# Side-chain replacements in a nanobody against ribosomal protein uL24

The target was large ribosomal subunit protein uL24.

Target sequence: MHVKKGDTVQVISGSDKGKVGEILRVYPETSKVVVKGVNVRTKHVKPQQEGESGQIQTFEAPIHSSNVLPYSTKQKVASRISYTFNADGRKVRMLKKTGEIID

Starting nanobody, numbered sequentially along the chain: EVQLVESGGGLVQPGGSLRLSCAASGFTFGGYAMSWVRQAPGKGLEWVADILPDENATYYVDSVKGRFTISRDNAKKSLYLQMNSLRAEDTAVYYCARRAPSQSFESDYDHRGQGTLVTVSS

Backbone model:
């Protein structure tokens, strides 16, 4: 999967198109990601014990990773990745459009 | 105040089944995504499964997919893991964990229980 937890991404399709947020969780097995502020859902949670009040909870539901691209906050552009090698000889991700290493 | 108590672990032969339970208290259980995580002897913590507040949304690590089922009962404040077709590599302490919204290594889960031991051995 081209993105990891902690990456800043831009949503490139769907109802949240244009939003920029940090990846909170990845599910590699289904190619899904959870992005802060994206695909926010609301759940009404009824009180289950005496003294509790009912609550409205919000959470980010997963979206498919094909709907996001890594985002350069510095250059304000979404970019696909390429791979290069760092000083230790490890393969790292680089933004194609900016040359930024994001690993 | 927040408490998560796992139960249901034990010794089982390969191919066997166990059902783990987690009793939650001290928070609004139905509003949180919940996880099962495990730690094999001498190994780091491994994520096993997630269930979102929407009970139909479940996710699994590839090694347990098709064998394990995560579920929840929000009325009973309980989280479950049905484990079928158990293998020796499933031997671990299994923890019930509440997912935190903040993003640090230690805050993926803001609370977890003491765990329940599952040993798969012939």
């Amino acid at each position: 999967m081209h993105v990891k937890k902690g990456d800043t991404v831009q949503v490139i399709s769907g109802s949240d198109k244009g939003k920029v947020g940090e990846i909170l969780r990845v599910y590699p097995e289904t190619s899904k990601v959870v992005v802060k502020g994206v695909n926010v859902r609301t759940k009404h949670v009824k009180p289950q014990q005496e003294g509790e009040s009912g609550q409205i909870q919000t959470f980010e539901a997963p979206i498919h990773s094909s709907n996001v691209l890594p985002y350069s906050t510095k250059q304000k552009v979404a970019s696909r990745i390429s791979y290069t090698f760092n000083a230790d000889g490890r393969k790292v991700r680089m933004l194609k459009k900016t040359g930024e290493i994001i690993d | 105040e927040v408490q998560l108590v796992e139960s249901g672990g034990g010794l089982v032969q390969p191919g066997g089944s166990l059902r783990l339970s987690c009793a939650a208290s001290g928070f609004t259980f139905g509003g949180y995504a919940m996880s099962w995580v495990r730690q094999a002897p001498g190994k780091g913590l491994e994520w096993v499964a997630d269930i979102l507040p929407d009970e139909n949304a479940t996710y699994y690590v590839d090694s347990v997919k098709g064998r394990f089922t995560i579920s929840r009962d929000n009325a009973k404040k309980s989280l479950y893991l049905q484990m079928n077709s158990l293998r020796a590599e499933d031997t671990a302490v299994y923890y019930c964990a509440r997912r935190a919204p903040s993003q640090s290594f230690e805050s993926d889960y803001d609370h977890r229980g003491q765990g329940t031991l599952v040993t798969v051995s012939s």

All structures and binding changes were predicted by computer, not measured in the lab.

## Candidate 1: Y59F and R99Y

With Y59F and R99Y swapped in, the nanobody ended up a weaker predicted binder. In the parent sequence, CDR2 Tyr59 lay against target Tyr27 and Pro62, while CDR3 Arg99 hydrogen-bonded to Tyr27 and sat beside the like-charged target Arg25. The candidate could not be placed reliably on the target, so the cost of each replacement remained unclear.

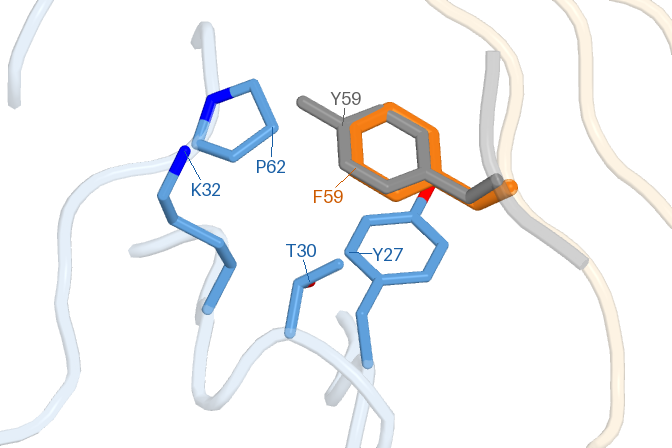
Y59F beside target Tyr27 and Pro62, with the old side chain gray, the new one orange and target residues blue. These views use one predicted model apiece and draw its polar contacts as dashes; only those that persist from model to model count as bonds in the text.

## Candidate 2: Y59F and S104V

Under Y59F and S104V, interaction with the target was predicted to be disfavoured. CDR3 Ser104 had made no lasting contact, and no dependable complex emerged. A second decline involving Y59F suggested that the hydroxyl of binder Tyr59 mattered, although its removal was never tested alone.

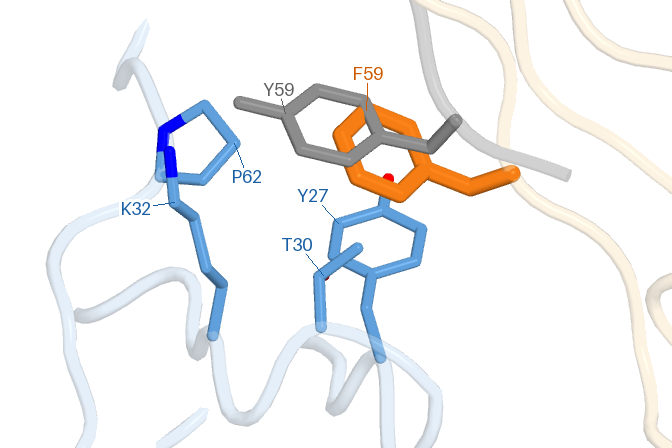
Y59F among target Tyr27, Thr30, Lys32 and Pro62.

## Candidate 3: G31A and R99G

In silico, the affinity of the G31A and R99G candidate declined relative to the parent sequence. CDR1 Gly31 had only grazed target Val45 and Gln57. Glycine at binder position 99 removed the side chain that had reached target Arg25 and Tyr27 and may have loosened CDR3, but the binding geometry was too uncertain to tell.

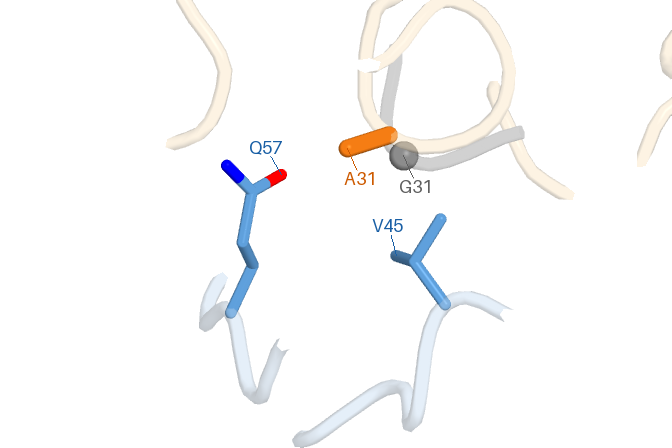
G31A near target Val45 and Gln57.

## Candidate 4: E55R and Y59I

Introducing E55R and Y59I gave a weaker binder in the prediction. Binder Glu55 had no consistent partner, whereas Tyr59 had rested on the rings of target Tyr27 and Pro62. Branched isoleucine may have suited that surface less than a flat aromatic ring, though no trustworthy arrangement was obtained.

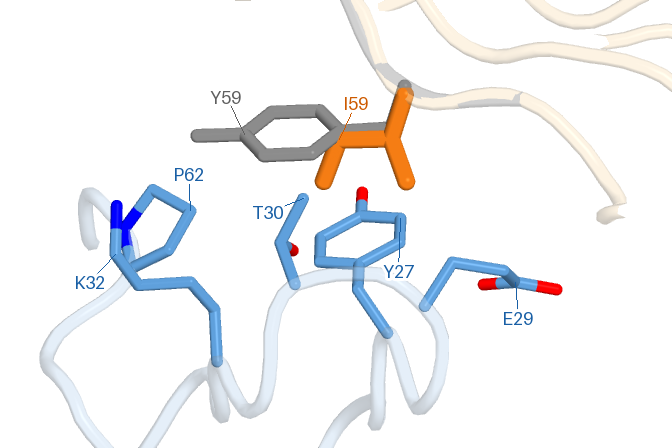
Y59I overlaid on the parent's pose, near target Tyr27 and Pro62.

## Candidate 5: Y59E and R99W

With Y59E and R99W, modelled binding was disfavoured. The nanobody traded its ring beside target Tyr27 and Pro62 for a charge and took on a bulky indole at position 99. Either could have disturbed the fit, and the candidate found no convincing position.

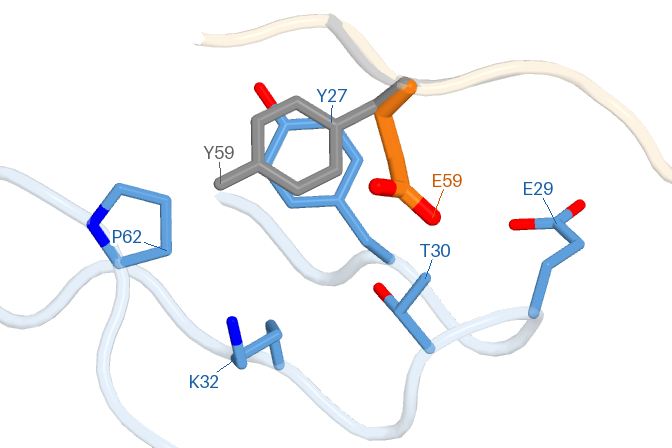
Y59E superimposed on the parent's pose, with target Tyr27, Glu29 and Pro62.

## Candidate 6: F105P and D108P

Computed affinity with F105P and D108P improved greatly over the parent sequence. In CDR3, Phe105 had lacked a stable contact, but Pro105 nestled against target Lys5, Gly6, Glu22 and Leu24 and formed a backbone hydrogen bond to Lys5. Binder Pro108 gave up the aspartate's salt bridge to that lysine and merely brushed target Arg25. Elsewhere, framework Lys65 gained a salt bridge to target Glu29.

Proline restricts the backbone, so the pair may have held CDR3 in a shape that fitted this patch. Both replacements were carried forward.

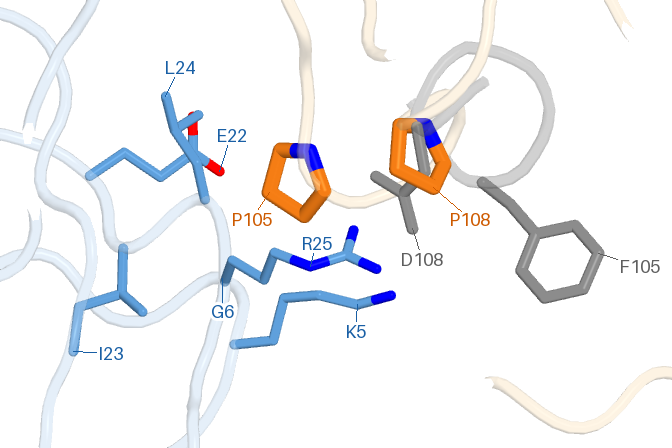
F105P and D108P near target Lys5, Glu22, Leu24 and Arg25, with the old binder laid onto the new pose.

## Candidate 7: A33V and L52F

With A33V and L52F in place, the nanobody became a stronger predicted binder. CDR1 Val33 reached target Phe59, which alanine had not steadily touched. In CDR2, Leu52 had met only target Pro62, whereas Phe52 also lay against target Tyr27 and Phe59. The larger side chains probably filled this hydrophobic patch more completely, and both joined the parent sequence. Binder Arg99, meanwhile, stopped packing against target Arg25 but stayed near its charge.

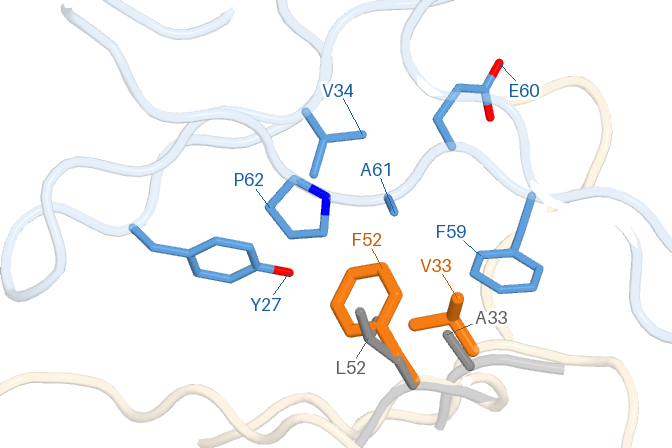
L52F and A33V with target Tyr27, Phe59 and Pro62.

## Candidate 8: D50R and R99I

Under D50R and R99I, the predicted interaction was strongly disfavoured. CDR2 Asp50 had formed a salt bridge with target Arg25 and a hydrogen bond with target Tyr27. No reliable complex was produced, but reversing that charge plausibly turned attraction into repulsion, outweighing any relief from removing binder Arg99.

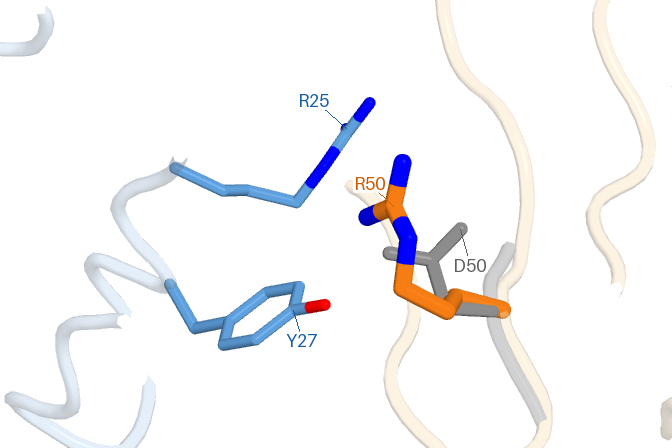
D50R overlaid on the parent's pose, beside target Arg25 and Tyr27.

## Candidate 9: D50Y and Y59D

In silico, affinity with D50Y and Y59D fell far below that of the parent sequence. The nanobody lost both the carboxylate that paired with target Arg25 and the ring that covered target Tyr27, Thr30 and Pro62. Its placement became uncertain, as might follow from losing two neighbouring anchors.

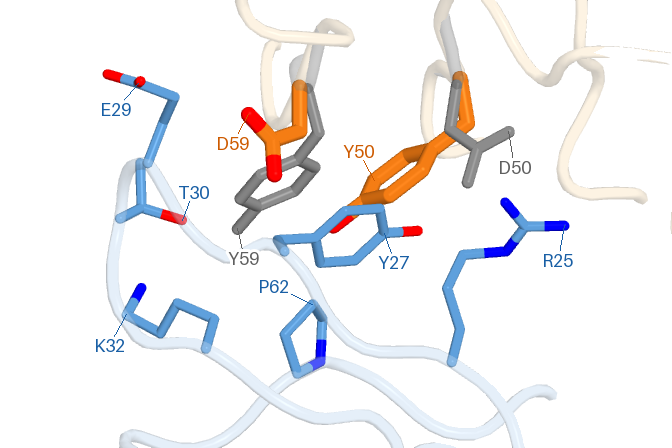
Y59D and D50Y laid onto the parent's pose, near target Arg25, Tyr27 and Pro62.

## Candidate 10: Q103F and P105S

Swapping in Q103F and P105S left a weaker modelled binder. CDR3 Phe103 touched target Leu24, as glutamine had. Binder Ser105 kept the backbone hydrogen bond to target Lys5 and added a hydrogen bond to Glu22, but lost proline's packing against Gly6, Glu22 and Leu24. The new polar contact may not have repaid that loss.

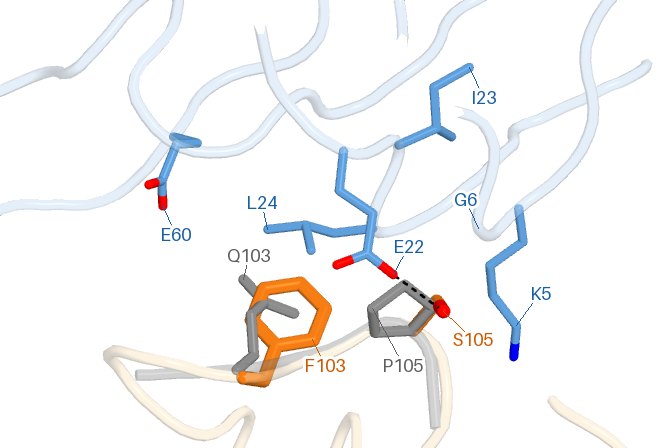
P105S and Q103F with target Lys5, Glu22 and Leu24.

## Candidate 11: F52V and P53W

With F52V and P53W, binding was predicted to be heavily disfavoured. Binder Phe52 had spanned target Tyr27, Phe59 and Pro62, and binder Pro53 had also leaned on Phe59. Valine was probably too short for that span, and tryptophan may have crowded or reshaped CDR2. No well-defined complex was available to check either idea.

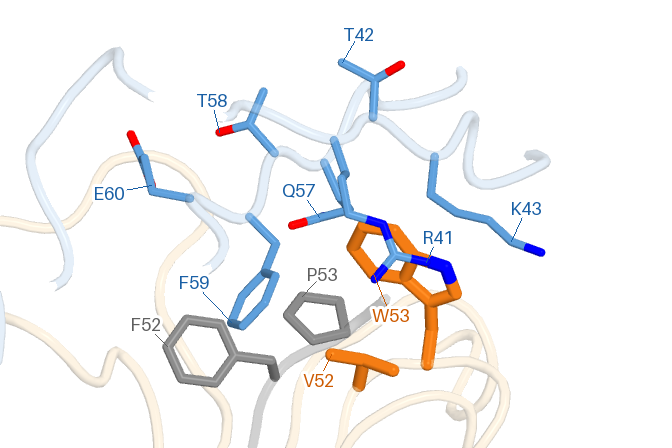
P53W and F52V near target Arg41, Lys43 and Phe59.

## Candidate 12: G31E and Q103W

The computed affinity of the G31E and Q103W candidate declined sharply. Binder Glu31 settled against target Val45 and Gln57, and binder Trp103 extended beyond target Leu24 to Arg25 and Val34, while binder Thr28 lost its packing against target Gln55. These contacts did not explain so large a drop: touching more of the target was no guarantee of a better prediction.

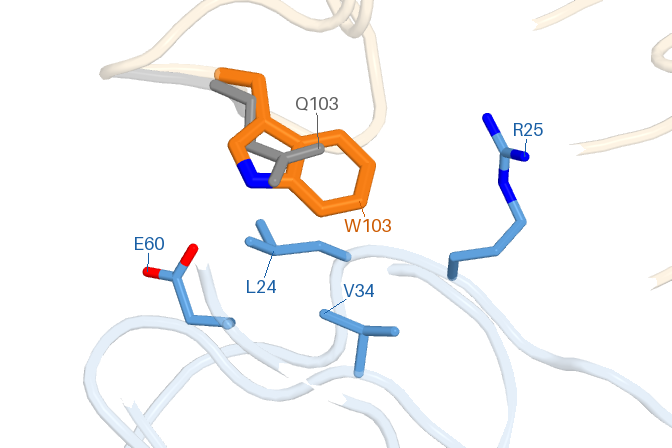
Q103W beside target Leu24, Arg25 and Val34.

## Candidate 13: F52A, P53E, R99E and Q103M

Once F52A, P53E, R99E and Q103M were introduced, the nanobody was a much weaker predicted binder. It had no secure placement, which obscured the effects of the CDR3 replacements near target Leu24 and Arg25. Shrinking binder residue 52 and charging residue 53 probably dismantled the nonpolar cover over target Phe59.

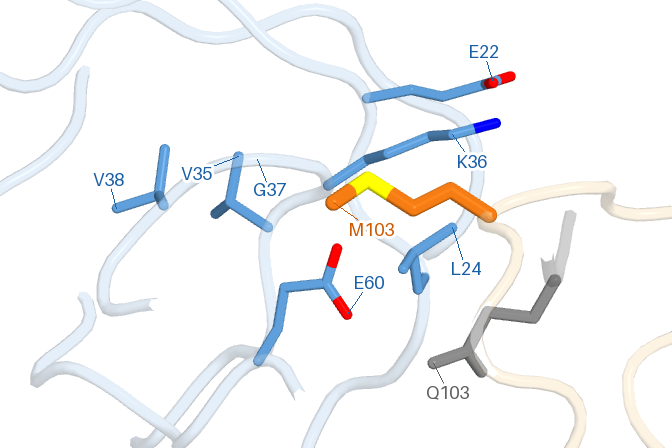
Q103M superimposed on the parent's pose, near target Glu22, Leu24 and Lys36.

## Candidate 14: T28I, Q103Y, P105F and Y109F

Under T28I, Q103Y, P105F and Y109F, the modelled interaction was disfavoured. Binder Ile28 still met target Val45 and Gln55 but lacked threonine's hydrogen bonds to Gln55 and Gln57. In CDR3, Tyr103 left target Leu24 and only skimmed Thr58, Phe105 kept just a glancing contact with Leu24, and Phe109 lost the hydrogen bond to target Arg25. Much of CDR3 had disengaged, a likely reason for the decline.

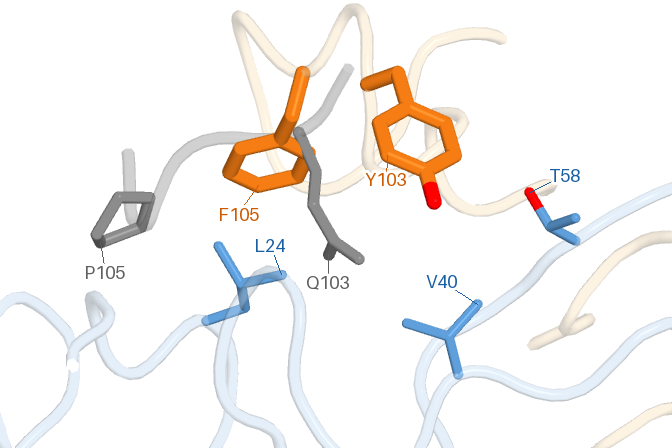
P105F and Q103Y near target Leu24, Val40 and Thr58, with the old binder laid onto the new pose.

## Candidate 15: D50Y, P53W, Y59I and R99W

In silico, D50Y, P53W, Y59I and R99W lowered affinity steeply relative to the parent sequence. They removed the CDR2 side chains that had paired with target Arg25 and rested on target Tyr27, Phe59 and Pro62. Lost contacts and added bulk may both have contributed, but the complex could not be modelled with confidence.

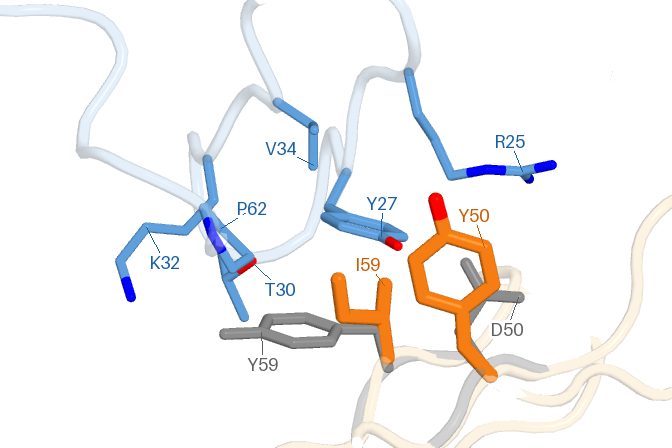
Y59I and D50Y overlaid on the parent's pose, with target Arg25, Tyr27 and Pro62.

## Candidate 16: T28A, F52Y, R99V and P105A

With T28A, F52Y, R99V and P105A swapped in, the nanobody ended up a stronger predicted binder. Its Tyr52 preserved the ring contacts with target Tyr27, Phe59 and Pro62 and added a hydrogen bond to Tyr27. Binder Val99 removed the positive charge beside target Arg25, against which binder Tyr109 now packed.

The alanines kept part of their predecessors' roles. Binder Ala28 lost its hydrogen bonds but still met target Val45 and Gln55, and binder Ala105 retained the backbone bond to target Lys5 and contact with Glu22. The new hydrogen bond and reduced repulsion were plausible sources of the gain, though neither was isolated. All four replacements were kept.

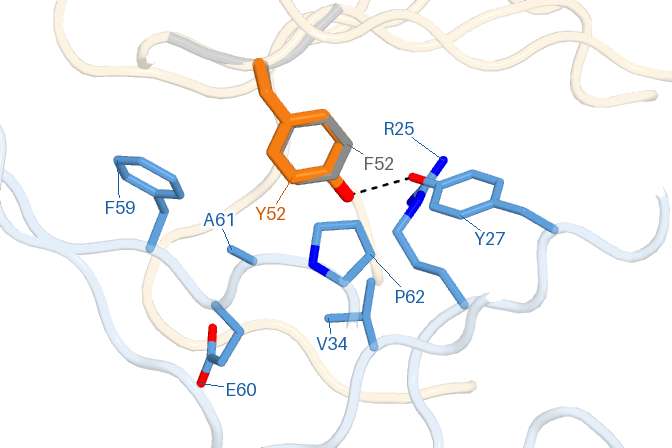
F52Y among target Tyr27, Phe59 and Pro62.

## The resulting design

Candidate 16 ranked best overall, with predicted binding far better than the start. It carried T28A, A33V, L52Y, R99V, F105A and D108P.

Final sequence: EVQLVESGGGLVQPGGSLRLSCAASGFAFGGYVMSWVRQAPGKGLEWVADIYPDENATYYVDSVKGRFTISRDNAKKSLYLQMNSLRAEDTAVYYCARVAPSQSAESPYDHRGQGTLVTVSS

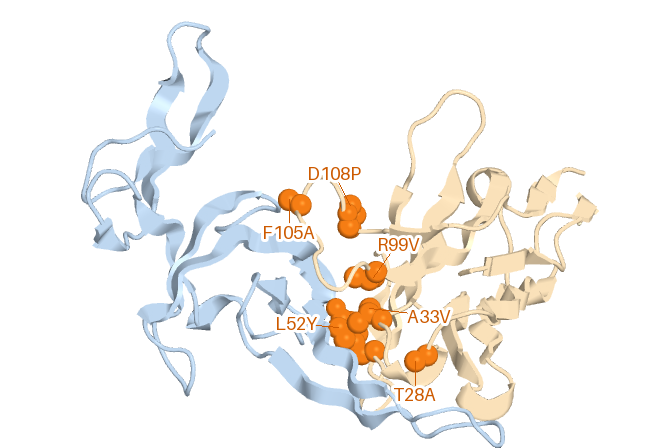
The whole final complex, with the target pale blue, the binder pale orange and side chains that differ from the start as orange spheres.

## What uL24 wanted from a binder

The predictions favoured an interface centred on CDR2: acidic Asp50 facing target Arg25, compact Pro53 on target Phe59, and aromatic rings at 52 and 59 against target Tyr27 and Pro62. Both rings were tyrosines in the best design, with CDR1 Val33 extending the nonpolar surface. In CDR3, they favoured proline or alanine at 105 bonding through its backbone to target Lys5, accompanied by Pro108, with Tyr109 and an uncharged Val99 near target Arg25.

They disfavoured candidates that replaced binder Asp50, Pro53 or Tyr59, shrank residue 52, or put an aromatic ring at 103, and removing Arg99 did not rescue a candidate with a disrupted CDR2. Because replacements always came in groups, each of these preferences remained an inference.